User: The target is a DUF5611 domain-containing protein from Euryarchaeota.

Target sequence: MQEYKLKRGFTPDLDRMRGLLTECFGTEIQEKDKKLTTSYGVLKEITVWIDNKKLCVETHADNAGASDDSILDTNKRFRTFLDKSTGYSSKDRVKNAKKDVGGED

Starting minibinder: GNNLRKIMKEQKKLIRDIIKEFVKEKSEEQKLSYKEVLTKDKDEIIEELVKEYGFSKKLVEIVYFIYYDEVAMFNN

Predicted complex (target, then binder):
């Protein structure tokens, strides 16, 4: 499970996340207990929810027999989802993770 | 061009494989997850690939950040 800080103006709103999951993966989304679940490519399960104003993401991958192209495509869509949902690039998300080790802010 | 893009794709794959091996080794040595190694050792990883292998810093950074999110995707 991964937790992601949201940039100012990127609201911790589950309906917004539903729209982004649809845009990025194009697959059916199930909602249960305020969590959204879908799947794409090598990701058997992508579950997202909001907790403490952060985006929470849990994934289960099965890359047995998966092509390199399928792994790269899945990764590209996953990164696009994170970029759009959080408002942070991968570089910024690493910076945020470093700050969390040293304390919030 | 197509030839330049193919060369760049091949360089990116090589950089990723080197980063992956570095992270695997550090993870085993330090008893840390791949994500923890990537977060803690970012500057060391980038510096190693630039200084010891002669890759462009910009290209190494691009591949590093792609791999960081790949690790998150696979829960490594």
């Amino acid at each position: 499970m991964q937790e992601y800080k949201l940039k100012r103006g990127f609201t911790p709103d589950l309906d917004r996340m539903r729209g982004l999951l649809t845009e990025c993966f194009g697959t059916e989304i199930q909602e249960k207990d305020k969590k959204l679940t879908t799947s794409y490519g090598v990701l058997k399960e992508i579950t997202v929810w909001i907790d403490n104003k952060k985006l929470c993401v849990e994934t289960h991958a099965d890359n047995a027999g998966a092509s390199d192209d399928s792994i790269l495509d899945t990764n590209k869509r996953f990164r696009t989802f994170l970029d759009k949902s959080t408002g942070y690039s991968s570089k910024d998300r690493v910076k945020n993770a470093k700050k969390d080790v040293g304390g919030e802010d | 061009g197509n030839n330049l893009r193919k060369i760049m794709k091949e360089q990116k794959k090589l950089i990723r494989d080197i980063i992956k091996e570095f992270v695997k080794e550090k993870s085993e040595e330090q008893k840390l997850s791949y994500k923890e190694v990537l977060t803690k050792d970012k500057d060391e990883i980038i510096e190693e690939l630039v200084k010891e292998y002669g890759f462009s810093k910009k290209l190494v950074e691009i591949v590093y950040f792609i791999y960081y999110d790949e690790v998150a995707m696979f829960n490594n």

Where is the site?

Model: It spans the target's helical stretches D68 to L82 and S90 to V101, plus strand and loop residues including Q2, V42, L43 and T59. All structures here are model-generated, and the effects on binding are predicted from them, not measured.

User: Round 1 changes the binder's F to Q at position 65 and F to M at position 74. What happens?

Model: Both sit in helix 3, where F65 lies against target S90, K91 and V94, and F74 against target V42, A61, N63 and I71. Predicted affinity falls sharply, and no reliable pose emerges. Losing aromatic packing probably hurts, though neither change is isolated.

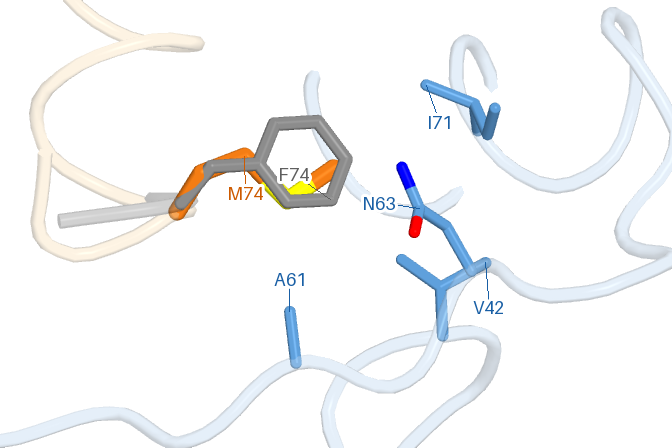
F to M at position 74 near target V42, A61, N63 and I71, with the old side chain gray, the new orange and target residues blue. Here and below, any dashes link polar atoms that lie close in one sampled model; the description keeps to bonds found in a majority of the models.

User: Round 2 is E to T at position 70.

Model: This helix 3 glutamate only grazes target N75. Computed binding goes down relative to the start, with the pose uncertain. So faint a contact does not explain the loss.

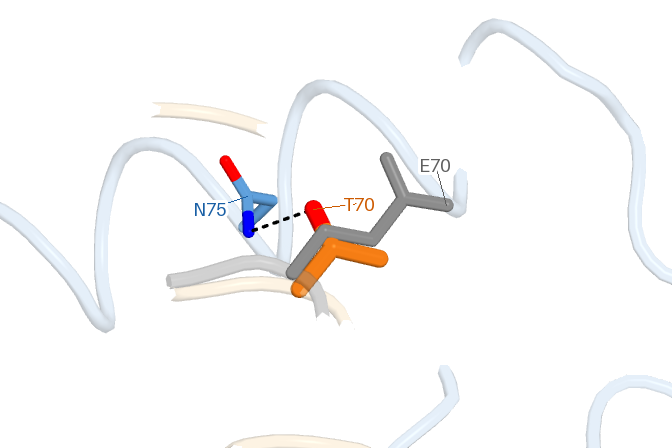
E to T at position 70, beside target N75.

User: What about round 3, F to V at position 65?

Model: The ring rests on target S90, K91 and V94. The change is predicted to destabilize the complex. New contacts are unclear, but valine, while hydrophobic, may be too short to cover that surface.

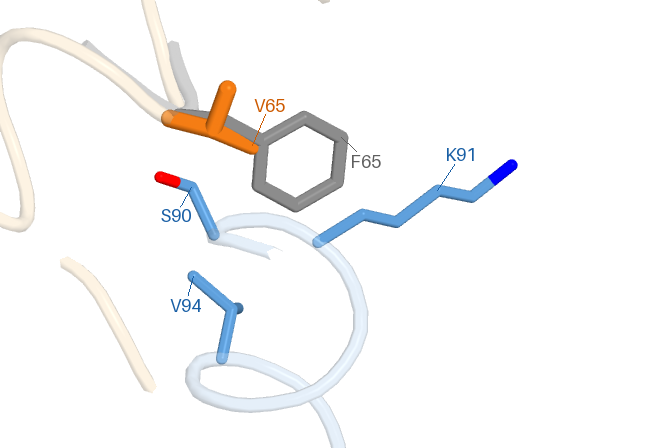
F to V at position 65, with target S90, K91 and V94.

User: Round 4 pairs D to T at position 69 with F to E at position 74.

Model: Binder D69, in helix 3, touches target R79, hydrogen-bonds to S90 and forms a salt bridge with R93. F74 occupies the patch around target V42 and I71. Computed binding goes far down, leaving no dependable pose. Removing a paired charge and putting one against nonpolar residues could both be costly.

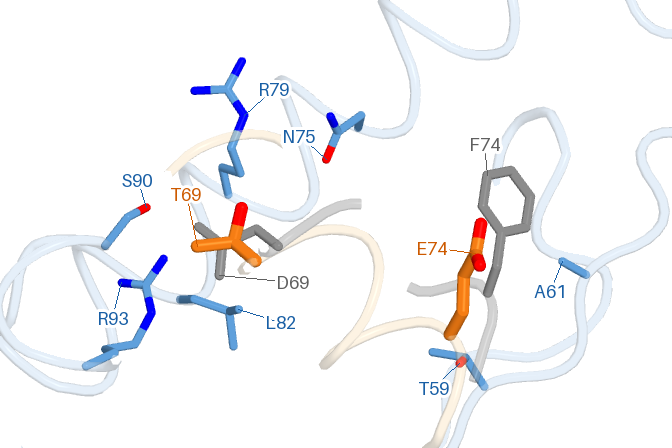
D to T at position 69 and F to E at position 74, overlaid on the earlier pose near target A61, R79, S90 and R93.

User: And round 5, F to Y at position 65 with N to G at position 75?

Model: F65 covers target S90, K91 and V94, while the binder's loop residue N75 hydrogen-bonds to target T59, including its backbone. Predicted affinity falls, and the placement is uncertain. Glycine has no side chain to bond with, and tyrosine's hydroxyl may fit poorly; either could be responsible.

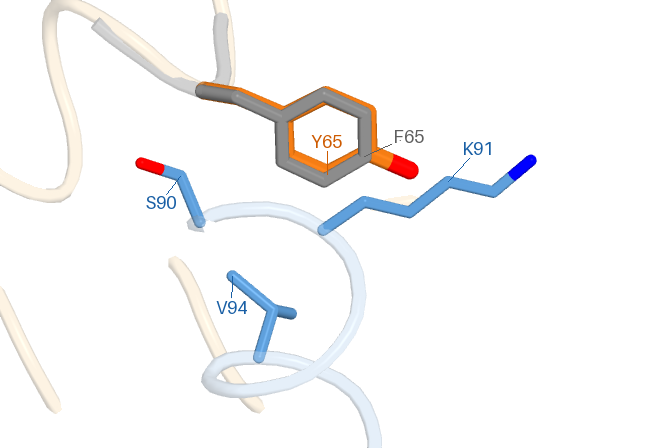
F to Y at position 65, with target S90, K91 and V94.

User: Round 6 is F to V at position 74 alone.

Model: F74 contacts target V42, A61, N63 and I71. Predicted affinity falls steeply. There is no trustworthy pose, but valine probably cannot fill the ring's space, suggesting that size matters here.

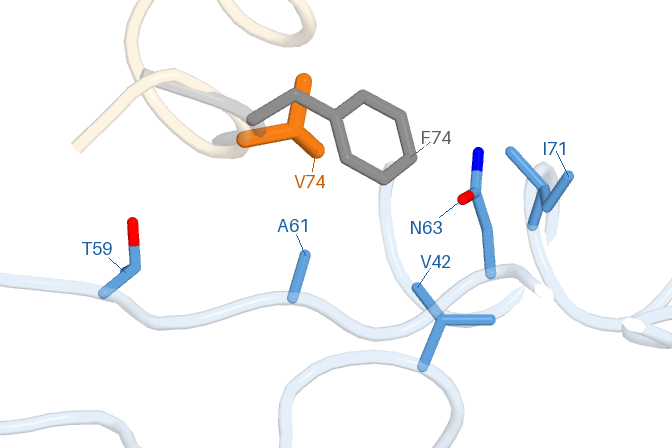
F to V at position 74, laid onto the earlier pose near target V42, A61, N63 and I71.

User: How does round 7 go, with M to L at position 73?

Model: M73, in helix 3, nestles among target L43, T74, N75 and F78, with a backbone hydrogen bond to T59. Leucine is predicted to destabilize the complex greatly. Its contacts are unresolved, but its branched shape may not fit where flexible methionine does.

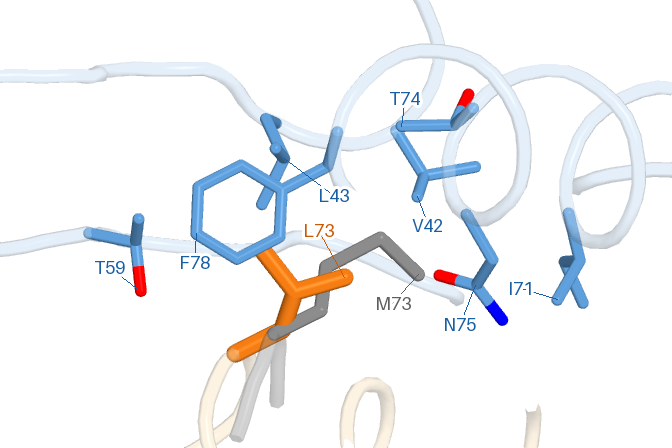
M to L at position 73, among target L43, T59, T74, N75 and F78.

User: Round 8 tries E to S at position 70.

Model: The glutamate just brushes target N75. Computed binding goes down, without a clear pose. Serine favors helices less than glutamate does, but the lost length or charge could also matter.

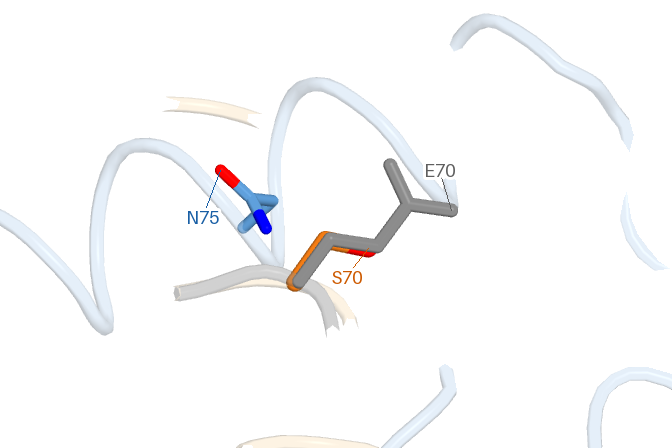
E to S at position 70, beside target N75.

User: Round 9 combines Y to R at position 68 and N to D at position 75.

Model: Binder Y68, in helix 3, leans on target V94, and binder N75 bonds to target T59. Predicted affinity falls, and the arrangement is uncertain. Arginine may cover valine less well, or aspartate may lack a needed hydrogen-bond donor.

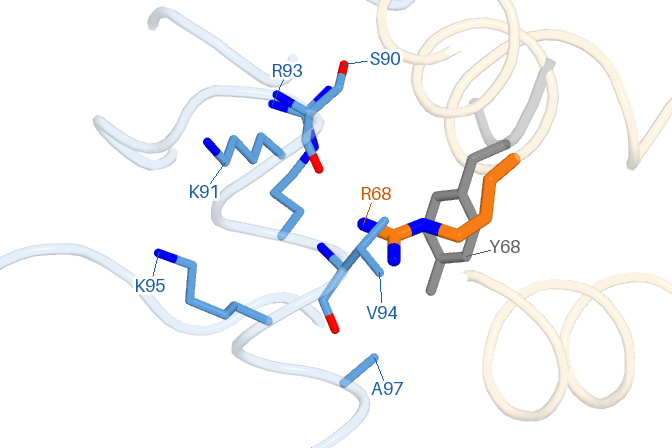
Y to R at position 68, overlaid on the earlier pose near target R93, V94 and A97.

User: What of round 10, F to E at position 65?

Model: F65 sits against target S90, K91 and V94. Computed binding goes down, and no reliable pose shows glutamate pairing with the lysine. Together with the valine result, this suggests a preference for a broad nonpolar face.

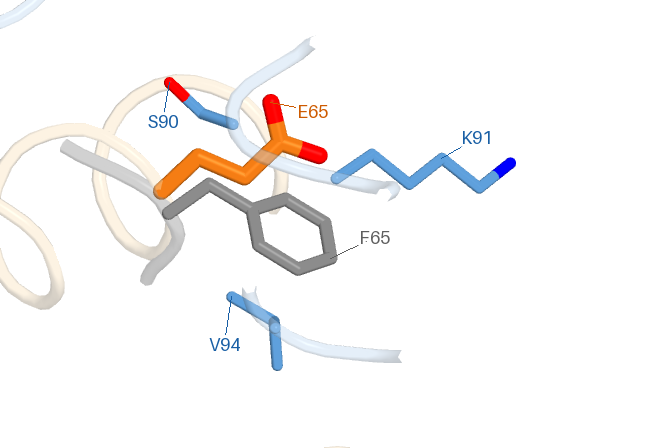
F to E at position 65, with target S90, K91 and V94.

User: Round 11 brings D to E at position 69 and A to G at position 72.

Model: Binder D69 engages target R79, S90 and R93, and A72, a turn along, touches target Q2. The pair is predicted to destabilize the complex severely, with contacts unresolved. The longer acid may misalign its charge, or glycine may loosen the helix.

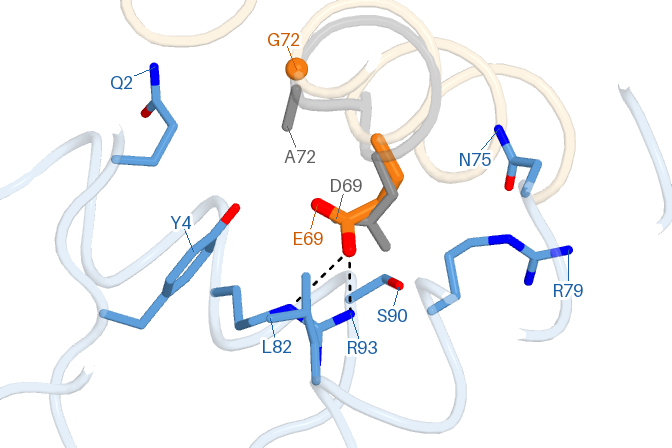
D to E at position 69 and A to G at position 72, with target Q2, R79, S90 and R93.

User: And E to A at position 70, in round 12?

Model: Again the original contact is a light touch on target N75. Predicted affinity falls, with no firm pose, so the start remains the running best. Alanine suits helices, so the common factor with threonine and serine may be losing a long acid near the target's basic residues.

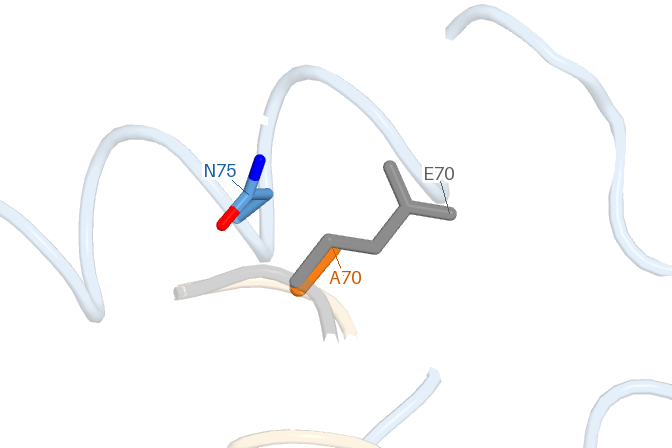
E to A at position 70, beside target N75.

User: Round 13 is T to I at position 39.

Model: T39, in helix 2, rests on target A97 and K98. Predicted affinity rises sharply, making this the running best. Isoleucine keeps both partners and probably better suits alanine's methyl and lysine's hydrocarbon stem. Elsewhere, binder R16 gains a salt bridge with target D68 and contact with L72, and binder Y68 reaches target R93, so some benefit may be indirect.

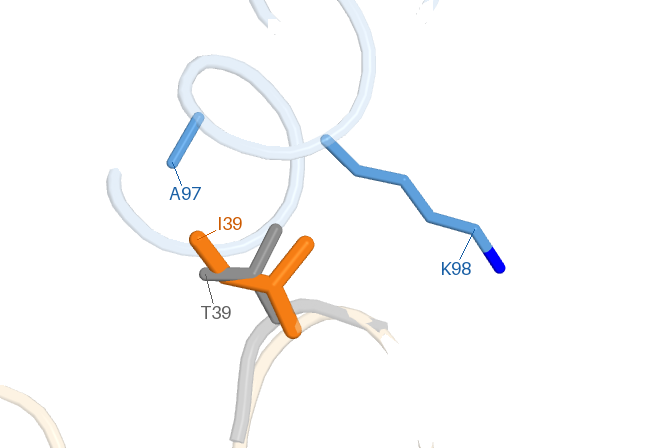
T to I at position 39, with target A97 and K98.

User: Round 14 adds I to F at position 66 and D to F at position 69.

Model: In the running best, helix 3's I66 touches target R79 and has a backbone hydrogen bond with target N75. Binder D69 still engages target R79, S90 and R93. Computed binding goes down steeply, leaving the pose uncertain. The rings may crowd this polar patch, and neither can supply the salt bridge.

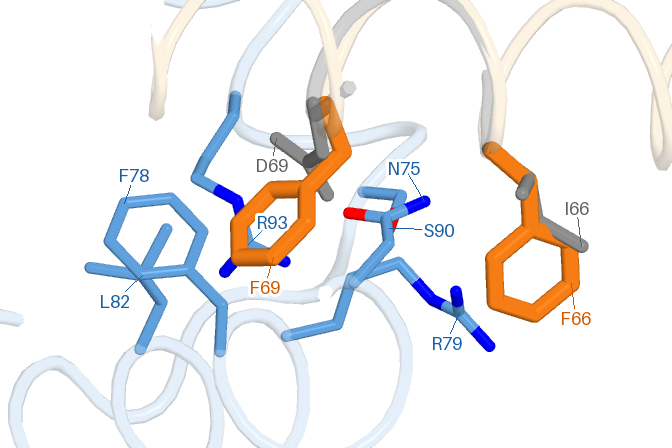
I to F at position 66 and D to F at position 69, laid onto the earlier pose near target N75, R79, S90 and R93.

User: What about round 15, K to N at position 13 with F to Y at position 74?

Model: K13, in helix 1, forms a salt bridge with target D69, and F74 meets target V42, A61, N63 and I71. Predicted affinity falls a long way. N13 makes no lasting contact. Y74 trades target N63 and I71 for L43 and N75, hydrogen-bonding to the latter. Binder R16 loses its contacts and I66 its backbone bond. Binder E70 gains packing on target N75 and a salt bridge to R79, and binder N76 bonds to target T59. The lost helix 1 contacts and shifted ring plausibly outweigh those gains.

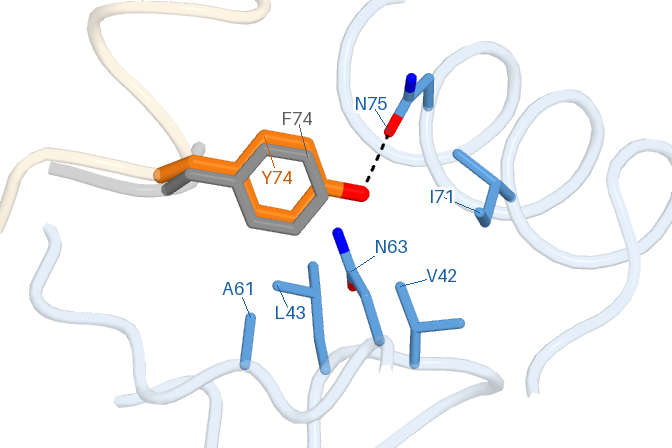
F to Y at position 74, among target V42, L43, A61, N63, I71 and N75.

User: Round 16 pairs I to N at position 66 with Y to F at position 68.

Model: I66 contacts target R79 and N75, while Y68 lies on target R93 and V94. The pair is predicted to stabilize the complex and joins I39 in the running best. N66 keeps the old contacts and adds a hydrogen bond to target R79, and F68 extends to target A97. Binder D69 now also packs against target R93, and binder E70 gains packing and a backbone hydrogen bond with target N75. A polar partner for arginine and a less polar ring could both help, but their shares are unknown.

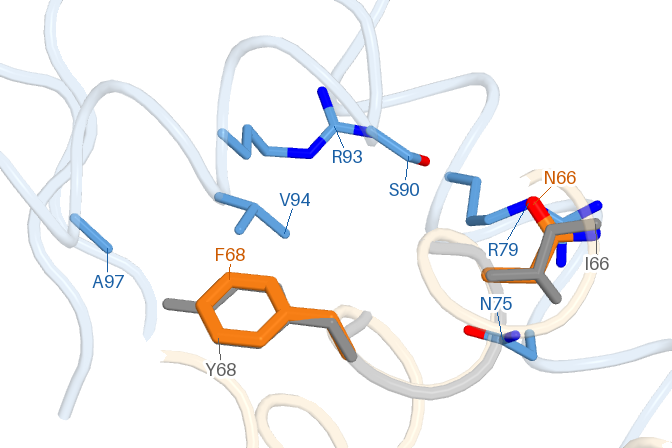
I to N at position 66 and Y to F at position 68, with target N75, R79, R93, V94 and A97.

User: Round 17 tries F to E at position 68.

Model: F68 spans target R93, V94 and A97. Computed binding goes far down, with no credible pose. Despite the arginine, this patch seems to favor nonpolar packing over an acid.

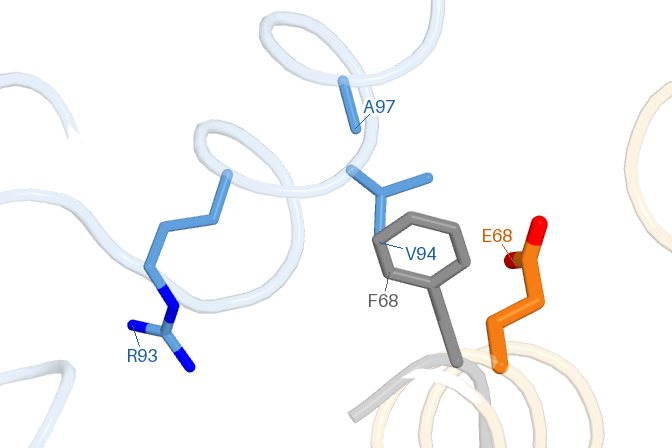
F to E at position 68, with target R93, V94 and A97.

User: Round 18 combines F to Y at position 65 and E to L at position 70.

Model: F65 covers target S90, K91 and V94. E70 now touches target I71 and N75, with a backbone bond to the latter. Predicted affinity falls. Y65 keeps the same neighbors, but L70 retains only packing against target N75. Binder K13 and R16 lose their salt bridges, and K13 leaves target L72. Those losses may explain the drop, though neither change is isolated.

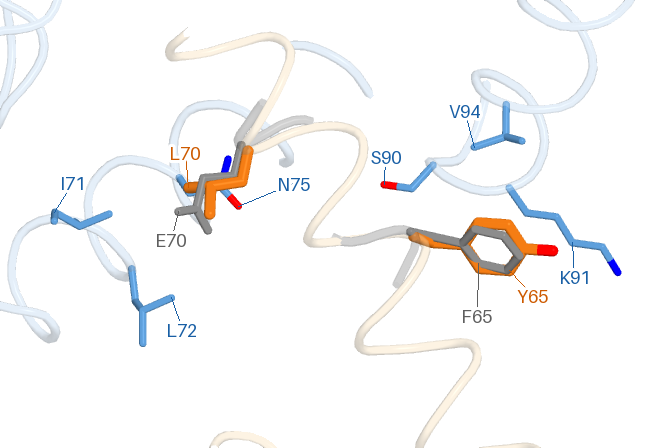
F to Y at position 65 and E to L at position 70, with target I71, N75, S90, K91 and V94.

User: Which design comes out best?

Model: The round 16 design, carrying I39, N66 and F68, has predicted affinity far above the start: GNNLRKIMKEQKKLIRDIIKEFVKEKSEEQKLSYKEVLIKDKDEIIEELVKEYGFSKKLVEIVYFNYFDEVAMFNN

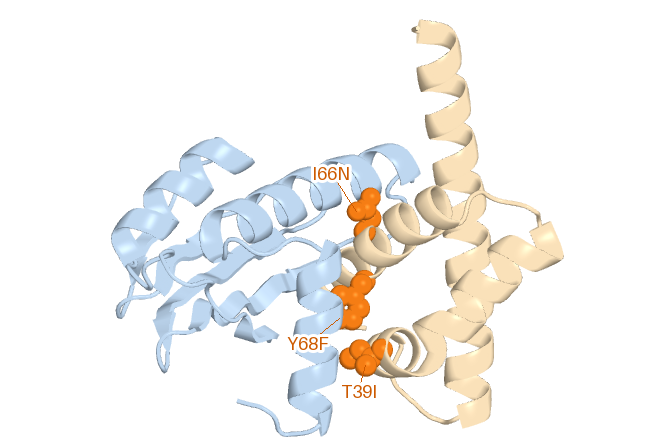
The final complex, with the target pale blue, the binder pale orange and side chains differing from the start as orange spheres.

User: What does this target want from a binder?

Model: The predictions favor an interface carried by helix 3. They prefer methionine at 73 against target L43 and F78, phenylalanine at 74 against target V42 and I71, and phenylalanines at 65 and 68 around target V94. Between these patches, asparagine at 66 and aspartate at 69 suit target R79 and R93, although that evidence comes from paired changes. Glutamate at 70 outperforms every replacement tried. Beyond helix 3, isoleucine at 39 is strongly favored over threonine, and the best model pairs binder K13 and R16 with target D69 and D68.

The predictions argue against shrinking the rings at 65 or 74, placing acids at 65 or 68, and assuming that a similar residue, such as leucine at 73, will fit.